The target was an acylphosphatase from Methylocystaceae, with this sequence: MSRRIVRFFVAGRVQGVGFRNFLVREANARSLDGWTRNRADGSVETLVAGPEQDIAAFLAAAARGPSASRVDRLWEAPAEADALSGVEGFGMAATF

The starting binder was a nanobody (VHH): ELQLVESGGGLVQAGGSLTVSCAASGFSGRIEYMGWSRQAPGKERELVAGILSSGRIVYADTVKGRFTISRDNAKNTLYLQMNSLKPEDTAMYYCARDVYDERRDERTDYWGQGTQVTVSG

The predicted pose of the binder on its target:
């Protein structure tokens, strides 16, 4: 069981709709580490770490989103090897 | 300029199958996402399926197990195989790419004009 770190973004109607709270619940249900935050461009950015199978399920949940949302795209970006240094659990980060 | 052209839409009976395709031309830059979204009348556009830069594939829950996204890099073409179609799948299907332009240090999303899929019940 290898641990992966994945940084991804969702776009669409994803801010102001409970998306970050939804991701916190989904990540905690799977014991994933990381954070999620709003971006100024309207996207939601997430950095998540854990076993690949749990990350794949989390990405599927992120593609669905909470009932008030509409996800129209989801993409990955590079993550630094130490991006979650000192981070345990999953929570919200400040808007960036 | 990157152009995306969808094709393969049409009228199909419920329970039937259809493949839509998206040909890309004029492309430059690094592809960070390629995928399909759909918009039914009176609704917002929603993700159907996507291929992430890592090769990971995501599906909307409503299509998982019925739809398959794939790509042919040699033809620069993205596909969506749709099986067990339902009237609820009736929508305009758009392909999309998110591209990183290193010269401008910018991400740009590109969309096709769409192909209509109509599923008669």
């Amino acid at each position: 069981m290898s641990r992966r770190i994945v940084r991804f973004f969702v776009a669409g109607r994803v801010q102001g709709v409970g998306f970050r709270n939804f991701l916190v619940r989904e990540a905690n249900a799977r014991s994933l580490d990381g954070w999620t935050r709003n971006r100024a461009d309207g996207s939601v950015e997430t950095l998540v770490a854990g076993p690949e199978q749990d990350i794949a399920a989390f990405l599927a949940a992120a593609a669905r989103g909470p009932s008030a949302s509409r996800v129209d795209r989801l993409w990955e970006a590079p993550a630094e090897a130490d991006a979650l240094s000192g981070v345990e659990g999953f929570g919200m980060a400040a808007t960036f | 300029e990157l152009q995306l052209v969808e094709s393969g839409g049409g009228l199909v009976q419920a329970g039937g199958s259809l493949t839509v395709s998206c040909a890309a031309s004029g492309f430059s830059g690094r592809i960070e996402y390629m995928g399909w979204s759909r918009q039914a009348p009176g609704k917002e556009r929603e993700l159907v399926a996507g291929i992430l830069s890592s090769g990971r594939i995501v599906y909307a829950d409503t299509v998982k197990g019925r739809f398959t996204i794939s790509r042919d890099n040699a033809k620069n073409t993205l596909y969506l195989q749709m099986n067990s179609l339902k009237p609820e799948d009736t929508a305009m299907y758009y392909c999309a790419r998110d591209v990183y332009d290193e010269r401008r240090d910018e991400r740009t999303d590109y969309w096709g004009q769409g192909t209509q899929v109509t599923v008669s019940g």

The site combined a strand, target Val71 to Ala77, with a neighbouring helix face running from Glu52 to Arg64. It offered hydrophobic side chains, such as Leu59, Leu74 and Trp75, among charged ones, such as Asp72, Arg73 and Glu76. The nanobody met it with both framework and CDR residues, numbered here sequentially rather than by an antibody scheme.

All structures and outcomes described here were predicted by a model, and none was measured. Each variant was compared with the parent sequence, meaning the best design up to that point.

## Variant 1: R56Y+D105G

R56Y+D105G was predicted to improve binding. In CDR2, Arg56 had formed salt bridges with target Glu52 and Glu76 but sat near the like charge of Arg4. Tyrosine instead lay against target Val6, Glu52, Ile55, Ala56 and Leu59, a largely nonpolar surface suited to a ring. Binder Glu32 also gained a backbone hydrogen bond with target Glu76.

Position 105 in CDR3 made no steady contact before or after, so Tyr56 seemed the likelier cause, although this variant could not separate them. Both mutations were carried forward.

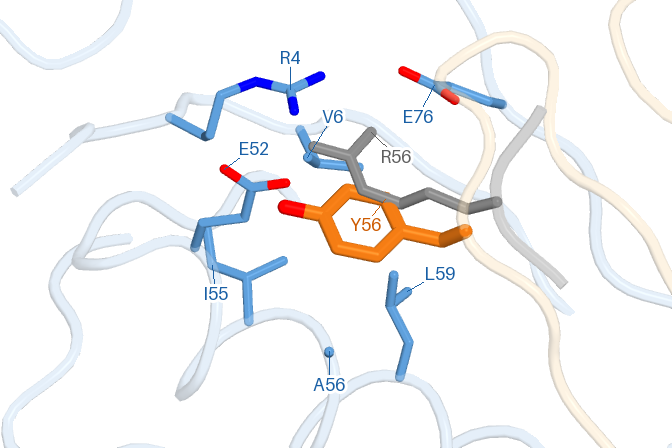
R56Y beside target Arg4, Val6, Glu52, Ile55, Ala56, Leu59 and Glu76, with the old side chain gray, the new one orange and target residues blue. Dashes in these pictures mark polar contacts in a single prediction; the text counts only contacts that most of the models share.

## Variant 2: S53N

With S53N, predicted affinity was lower. Ser53 in CDR2 had hydrogen-bonded to target Glu76, whereas asparagine made a backbone hydrogen bond to it, and binder Leu47 lost touch with target Ala63. The small hydroxyl may have fitted better beside the carboxylate.

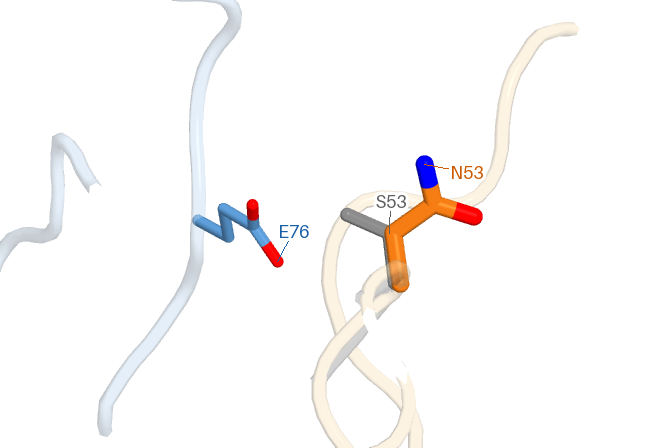
S53N with target Glu76.

## Variant 3: R107V

R107V was predicted to impair binding severely. Arg107 in CDR3 had rested on target Trp75, despite the nearby positive charge of Arg73. With valine, the model could not place the nanobody confidently. A short, branched side chain perhaps lacked the reach to cover the indole ring.

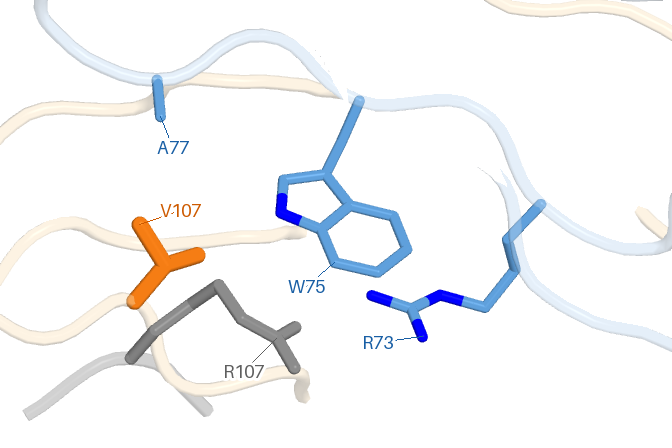
R107V near target Arg73, Trp75 and Ala77.

## Variant 4: R30Y

R30Y made the nanobody far less likely to bind, by the model. Arg30 in CDR1 had touched target Pro78, and the variant gave no reliable complex. That peripheral contact did not readily explain so large an effect.

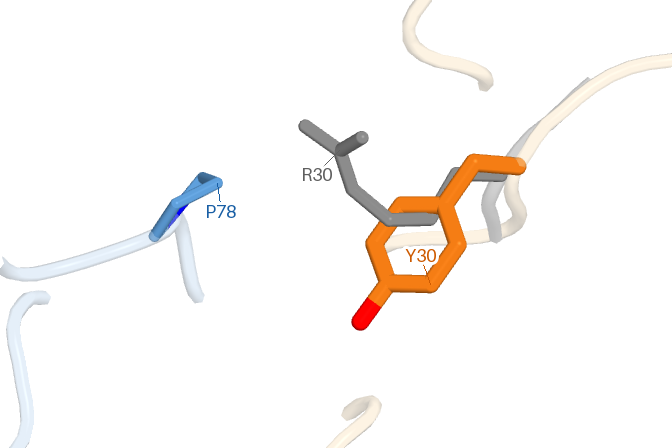
R30Y beside target Pro78.

## Variant 5: Y33F

Y33F left predicted affinity about the same. The CDR1 ring still met target Leu74 and Trp75, though no longer Arg73. Binder Ser37 lost its hydrogen bond to the target Asp72 backbone, and binder Leu47 its contact with Ala63. The tyrosine hydroxyl appeared dispensable, but the parent sequence stayed as it was.

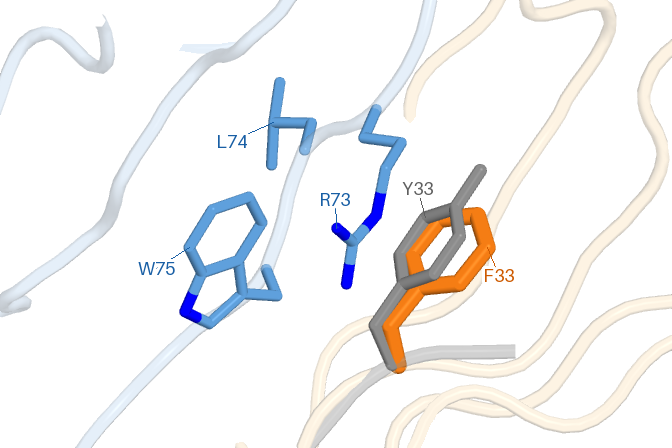
Y33F with target Arg73, Leu74 and Trp75.

## Variant 6: L52Y

L52Y was predicted to weaken binding greatly. Leu52 in CDR2 had nestled among target Leu59, Leu74, Trp75 and Glu76, where helix met strand. Tyrosine left the binding arrangement uncertain, plausibly because its ring was too large for that space.

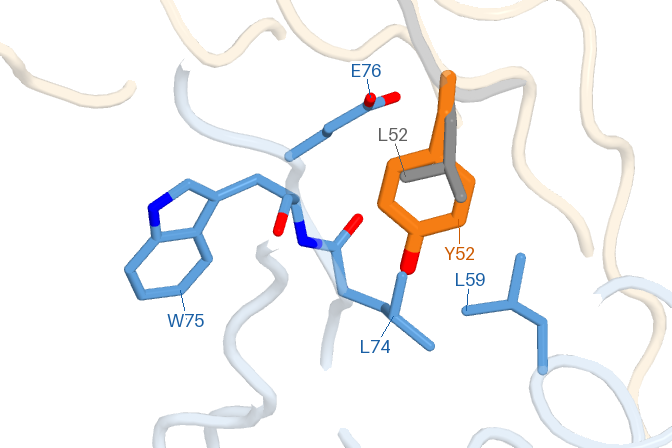
L52Y laid onto the parent's pose, with target Leu59, Leu74, Trp75 and Glu76.

## Variant 7: R107E

For R107E, predicted affinity was much lower. Glutamate might have seemed a good partner for nearby target Arg73, yet no dependable complex emerged. Together with the valine result, this suggested that covering target Trp75, as Arg107 had done, mattered more than relieving charge repulsion.

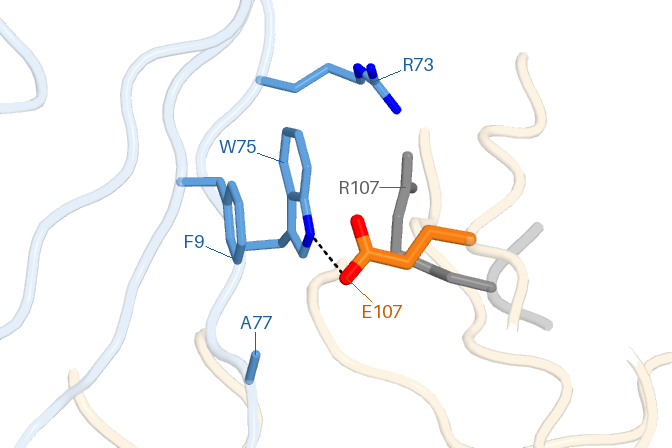
R107E near target Phe9, Arg73, Trp75 and Ala77.

## Variant 8: D109A

D109A was predicted to strengthen binding and joined the parent sequence. Asp109 in CDR3 had formed a salt bridge with target Arg73, which alanine only grazed, and binder Leu47 lost contact with target Ala63. These losses did not explain the gain. One possibility was that the salt bridge had not repaid the cost of stripping water from the aspartate, especially with binder Asp98 nearby.

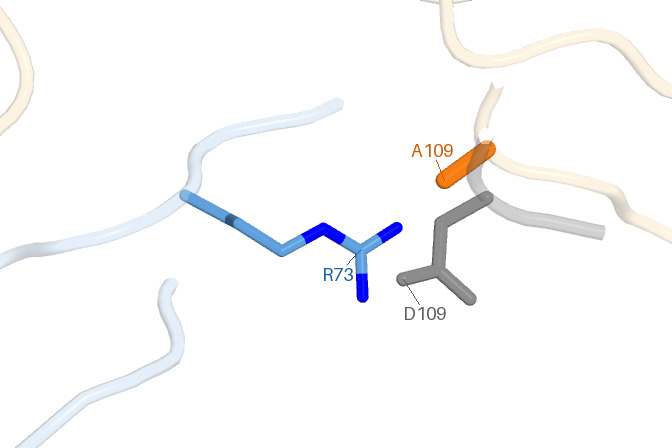
D109A beside target Arg73.

## Variant 9: Y56N

Y56N sharply lowered predicted affinity. Of the target patch that Tyr56 had covered, asparagine reached only Leu59. Binder Arg30 and Glu32 also let go of target Pro78 and Glu76, respectively, while binder Tyr33 and Asp98 gained contact with Arg73. This single mutation supported the idea that the helix face favored a broad ring over a small polar group.

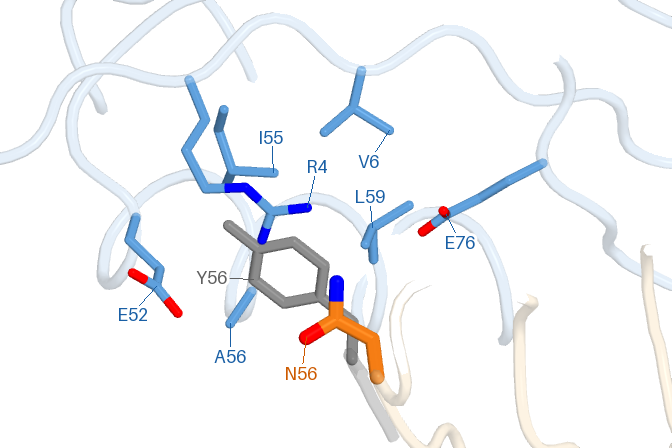
Y56N with target Arg4, Val6, Glu52, Ile55, Ala56, Leu59 and Glu76.

## Variant 10: L52Y

L52Y, now tried in the parent sequence containing Ala109, was again predicted to impair binding severely. Leucine's contacts with target Leu59, Leu74, Trp75 and Glu76 gave way to an uncertain placement, consistent with the same lack of room.

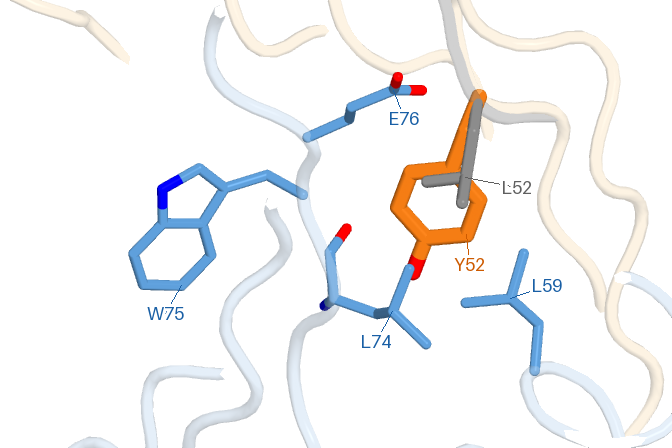
L52Y superimposed on the parent's pose, beside target Leu59, Leu74, Trp75 and Glu76.

## Variant 11: R107W

R107W made the nanobody more likely to bind, by the model, and was kept. Where arginine had touched only target Trp75, tryptophan also reached Phe9 and Ala77. Binder Leu47 and Asp98 regained packing against target Ala63 and Arg73, respectively, while Arg30 and Glu32 in CDR1 lost contacts.

The position thus seemed to reward a large side chain able to spread over nonpolar surface. Arginine could partly do that, valine and glutamate presumably could not, and tryptophan did it most fully.

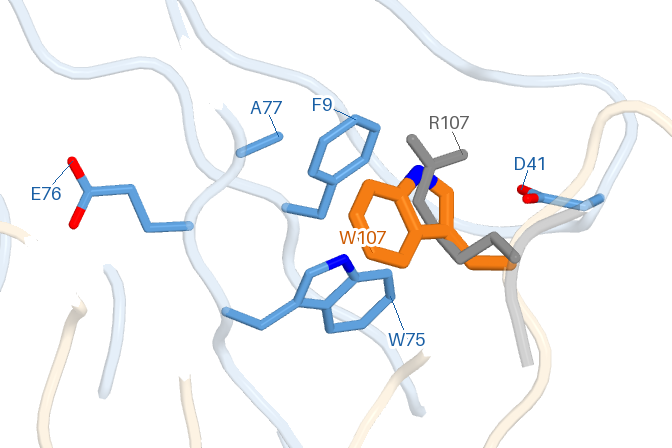
R107W with the old binder laid onto the new pose, near target Phe9, Asp41, Trp75, Glu76 and Ala77.

## Variant 12: Y59F

Y59F had little effect on predicted binding and was not adopted. Either ring at this CDR2 position only brushed target Ala63. A new backbone hydrogen bond between binder Ser54 and target Arg4 brought no evident benefit.

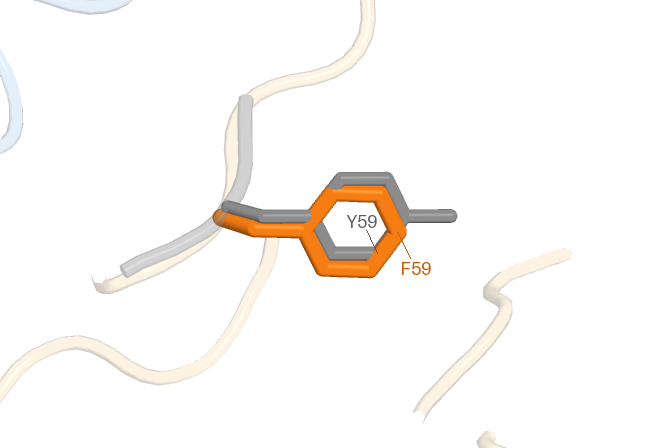
Y59F, with no target residue close enough to be drawn.

## Variant 13: D98T

D98T was predicted to weaken binding. Asp98 in CDR3 had lain against target Arg73 and Trp75 and formed a salt bridge with the arginine. Threonine kept the Trp75 contact but offered Arg73 only a hydrogen bond, suggesting that the charge was useful. Among other shifts, binder Ser53 and Tyr56 lost backbone hydrogen bonds with target Glu76 and Glu52.

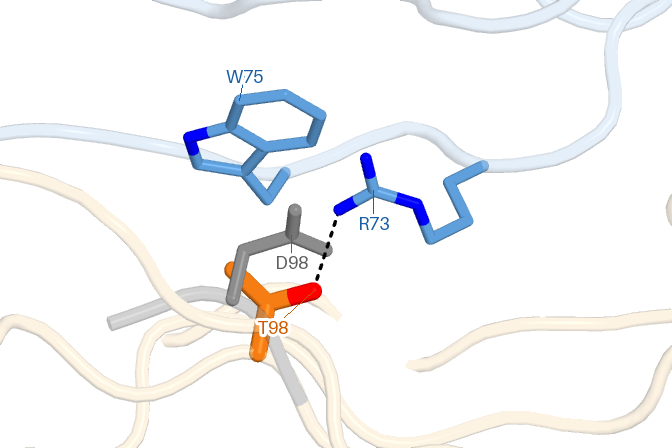
D98T beside target Arg73 and Trp75.

## Variant 14: L52I+D98N

With L52I+D98N, predicted affinity was far lower. Ile52 retained target Leu74 and Glu76 but exchanged Leu59 on the helix for Trp75. Asn98, like threonine, reduced the salt bridge with target Arg73 to a hydrogen bond, and the same Ser53 and Tyr56 bonds disappeared. Altered branching and lost charge may both have contributed, but their effects could not be separated.

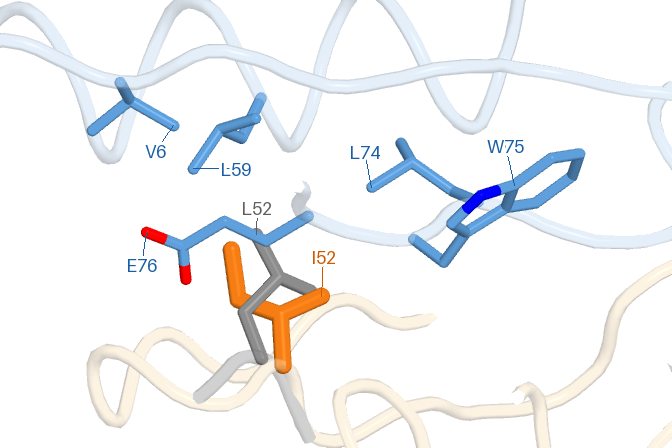
L52I with target Val6, Leu59, Leu74, Trp75 and Glu76.

## Variant 15: A109W

A109W left the nanobody much less likely to bind, by the model. Ala109 by now sat against target Arg73, and with tryptophan no convincing complex formed. Unlike position 107, this spot probably had no room for an indole.

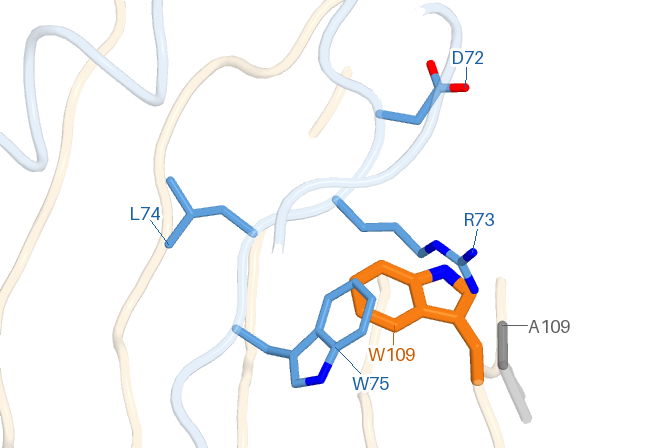
A109W near target Asp72, Arg73, Leu74 and Trp75.

## Variant 16: A109D

A109D, a return to the starting residue, was predicted to impair binding greatly. Rather than recovering the salt bridge with target Arg73, the model failed to settle on a placement. Aspartate had been accommodated alongside binder Arg107, so it may have become costlier once that positive neighbour was gone.

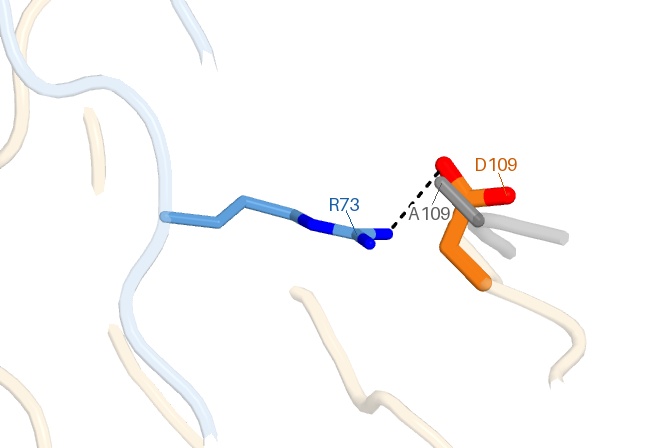
A109D with target Arg73.

## Variant 17: Y33R+Y59T

Y33R+Y59T left predicted binding essentially unchanged and was not carried forward. Arg33 gave up the ring's packing against target Leu74 and Trp75 and merely skimmed Glu76 and Pro78. Thr59 lost tyrosine's faint contact with target Ala63. Neither ring appeared essential, although one mutation could have offset the other.

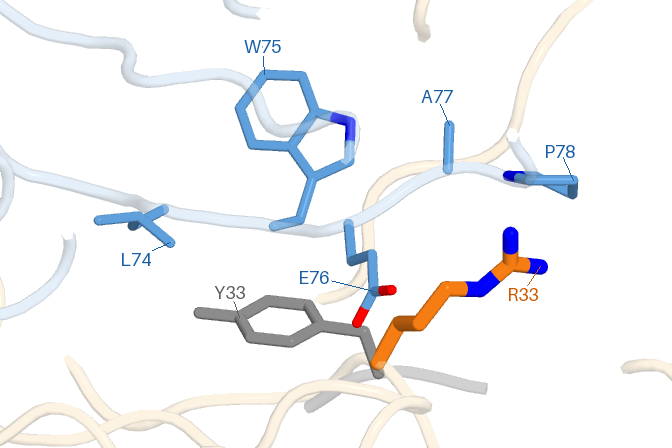
Y33R beside target Leu74, Trp75, Glu76, Ala77 and Pro78.

## Variant 18: V58M

V58M was predicted to weaken binding markedly. Methionine at this CDR2 position kept valine's contacts with target Leu59 and Ala63 and added Leu74, but binder Tyr56 lost its hydrogen bond to the target Glu52 backbone. The longer side chain may have nudged CDR2 out of its fit, outweighing the added contact.

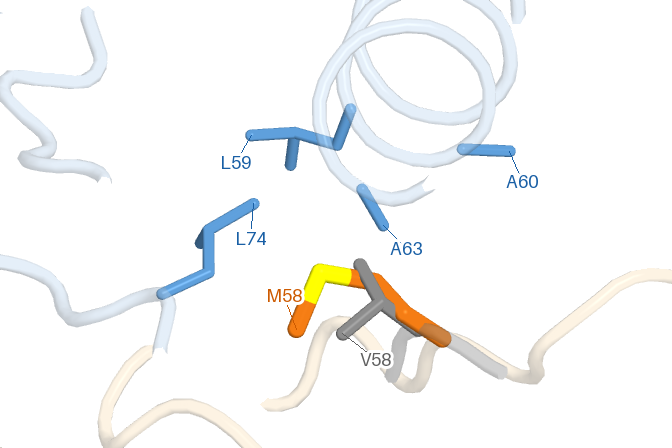
V58M with target Leu59, Ala60, Ala63 and Leu74.

## The best design and the target's preferences

The best design was variant 11, which carried R56Y+D105G+R107W+D109A and had far higher predicted affinity than the start.

Its sequence was: ELQLVESGGGLVQAGGSLTVSCAASGFSGRIEYMGWSRQAPGKERELVAGILSSGYIVYADTVKGRFTISRDNAKNTLYLQMNSLKPEDTAMYYCARDVYDERRGEWTAYWGQGTQVTVSG

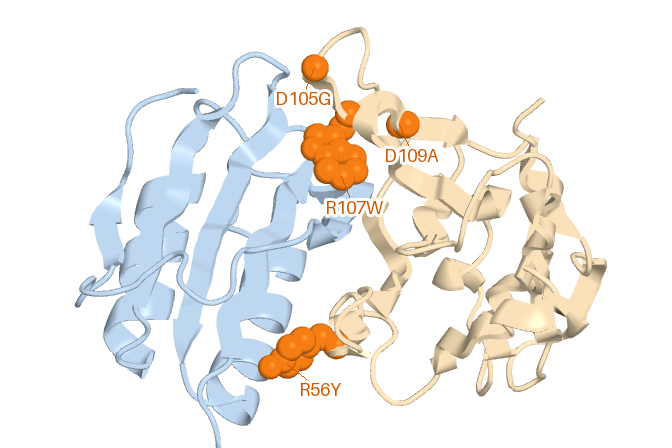
The whole final complex, with the target pale blue, the binder pale orange and side chains that differ from the start as orange spheres.

The predictions favored large aromatic side chains at two binder positions: Tyr56 against the target helix and Val6, and Trp107 over target Phe9, Trp75 and Ala77. Between them, they favored closely fitting aliphatic residues, Leu52 and Val58. Around target Arg73, the preferred pairing was a negative Asp98 with a small, neutral Ala109, while target Glu76 was served by hydrogen bonds from Ser53 and Ser54.

The framework supplied further contacts that no variant tested. Binder Ser37 and Leu47 hydrogen-bonded to the target strand's backbone, and Trp111 lay against target Arg73. Salt bridges linked binder Glu44 to target Arg13 and Arg70, binder Arg45 to Asp72, and binder Asp61 to Arg64.

Binder positions 33 and 59 tolerated the changes tried. The predictions disfavored longer or bulkier residues at 52 and 58, asparagine at 53 or 56, tyrosine at 30, valine or glutamate at 107, loss of the charge at 98, and either bulk or negative charge at 109.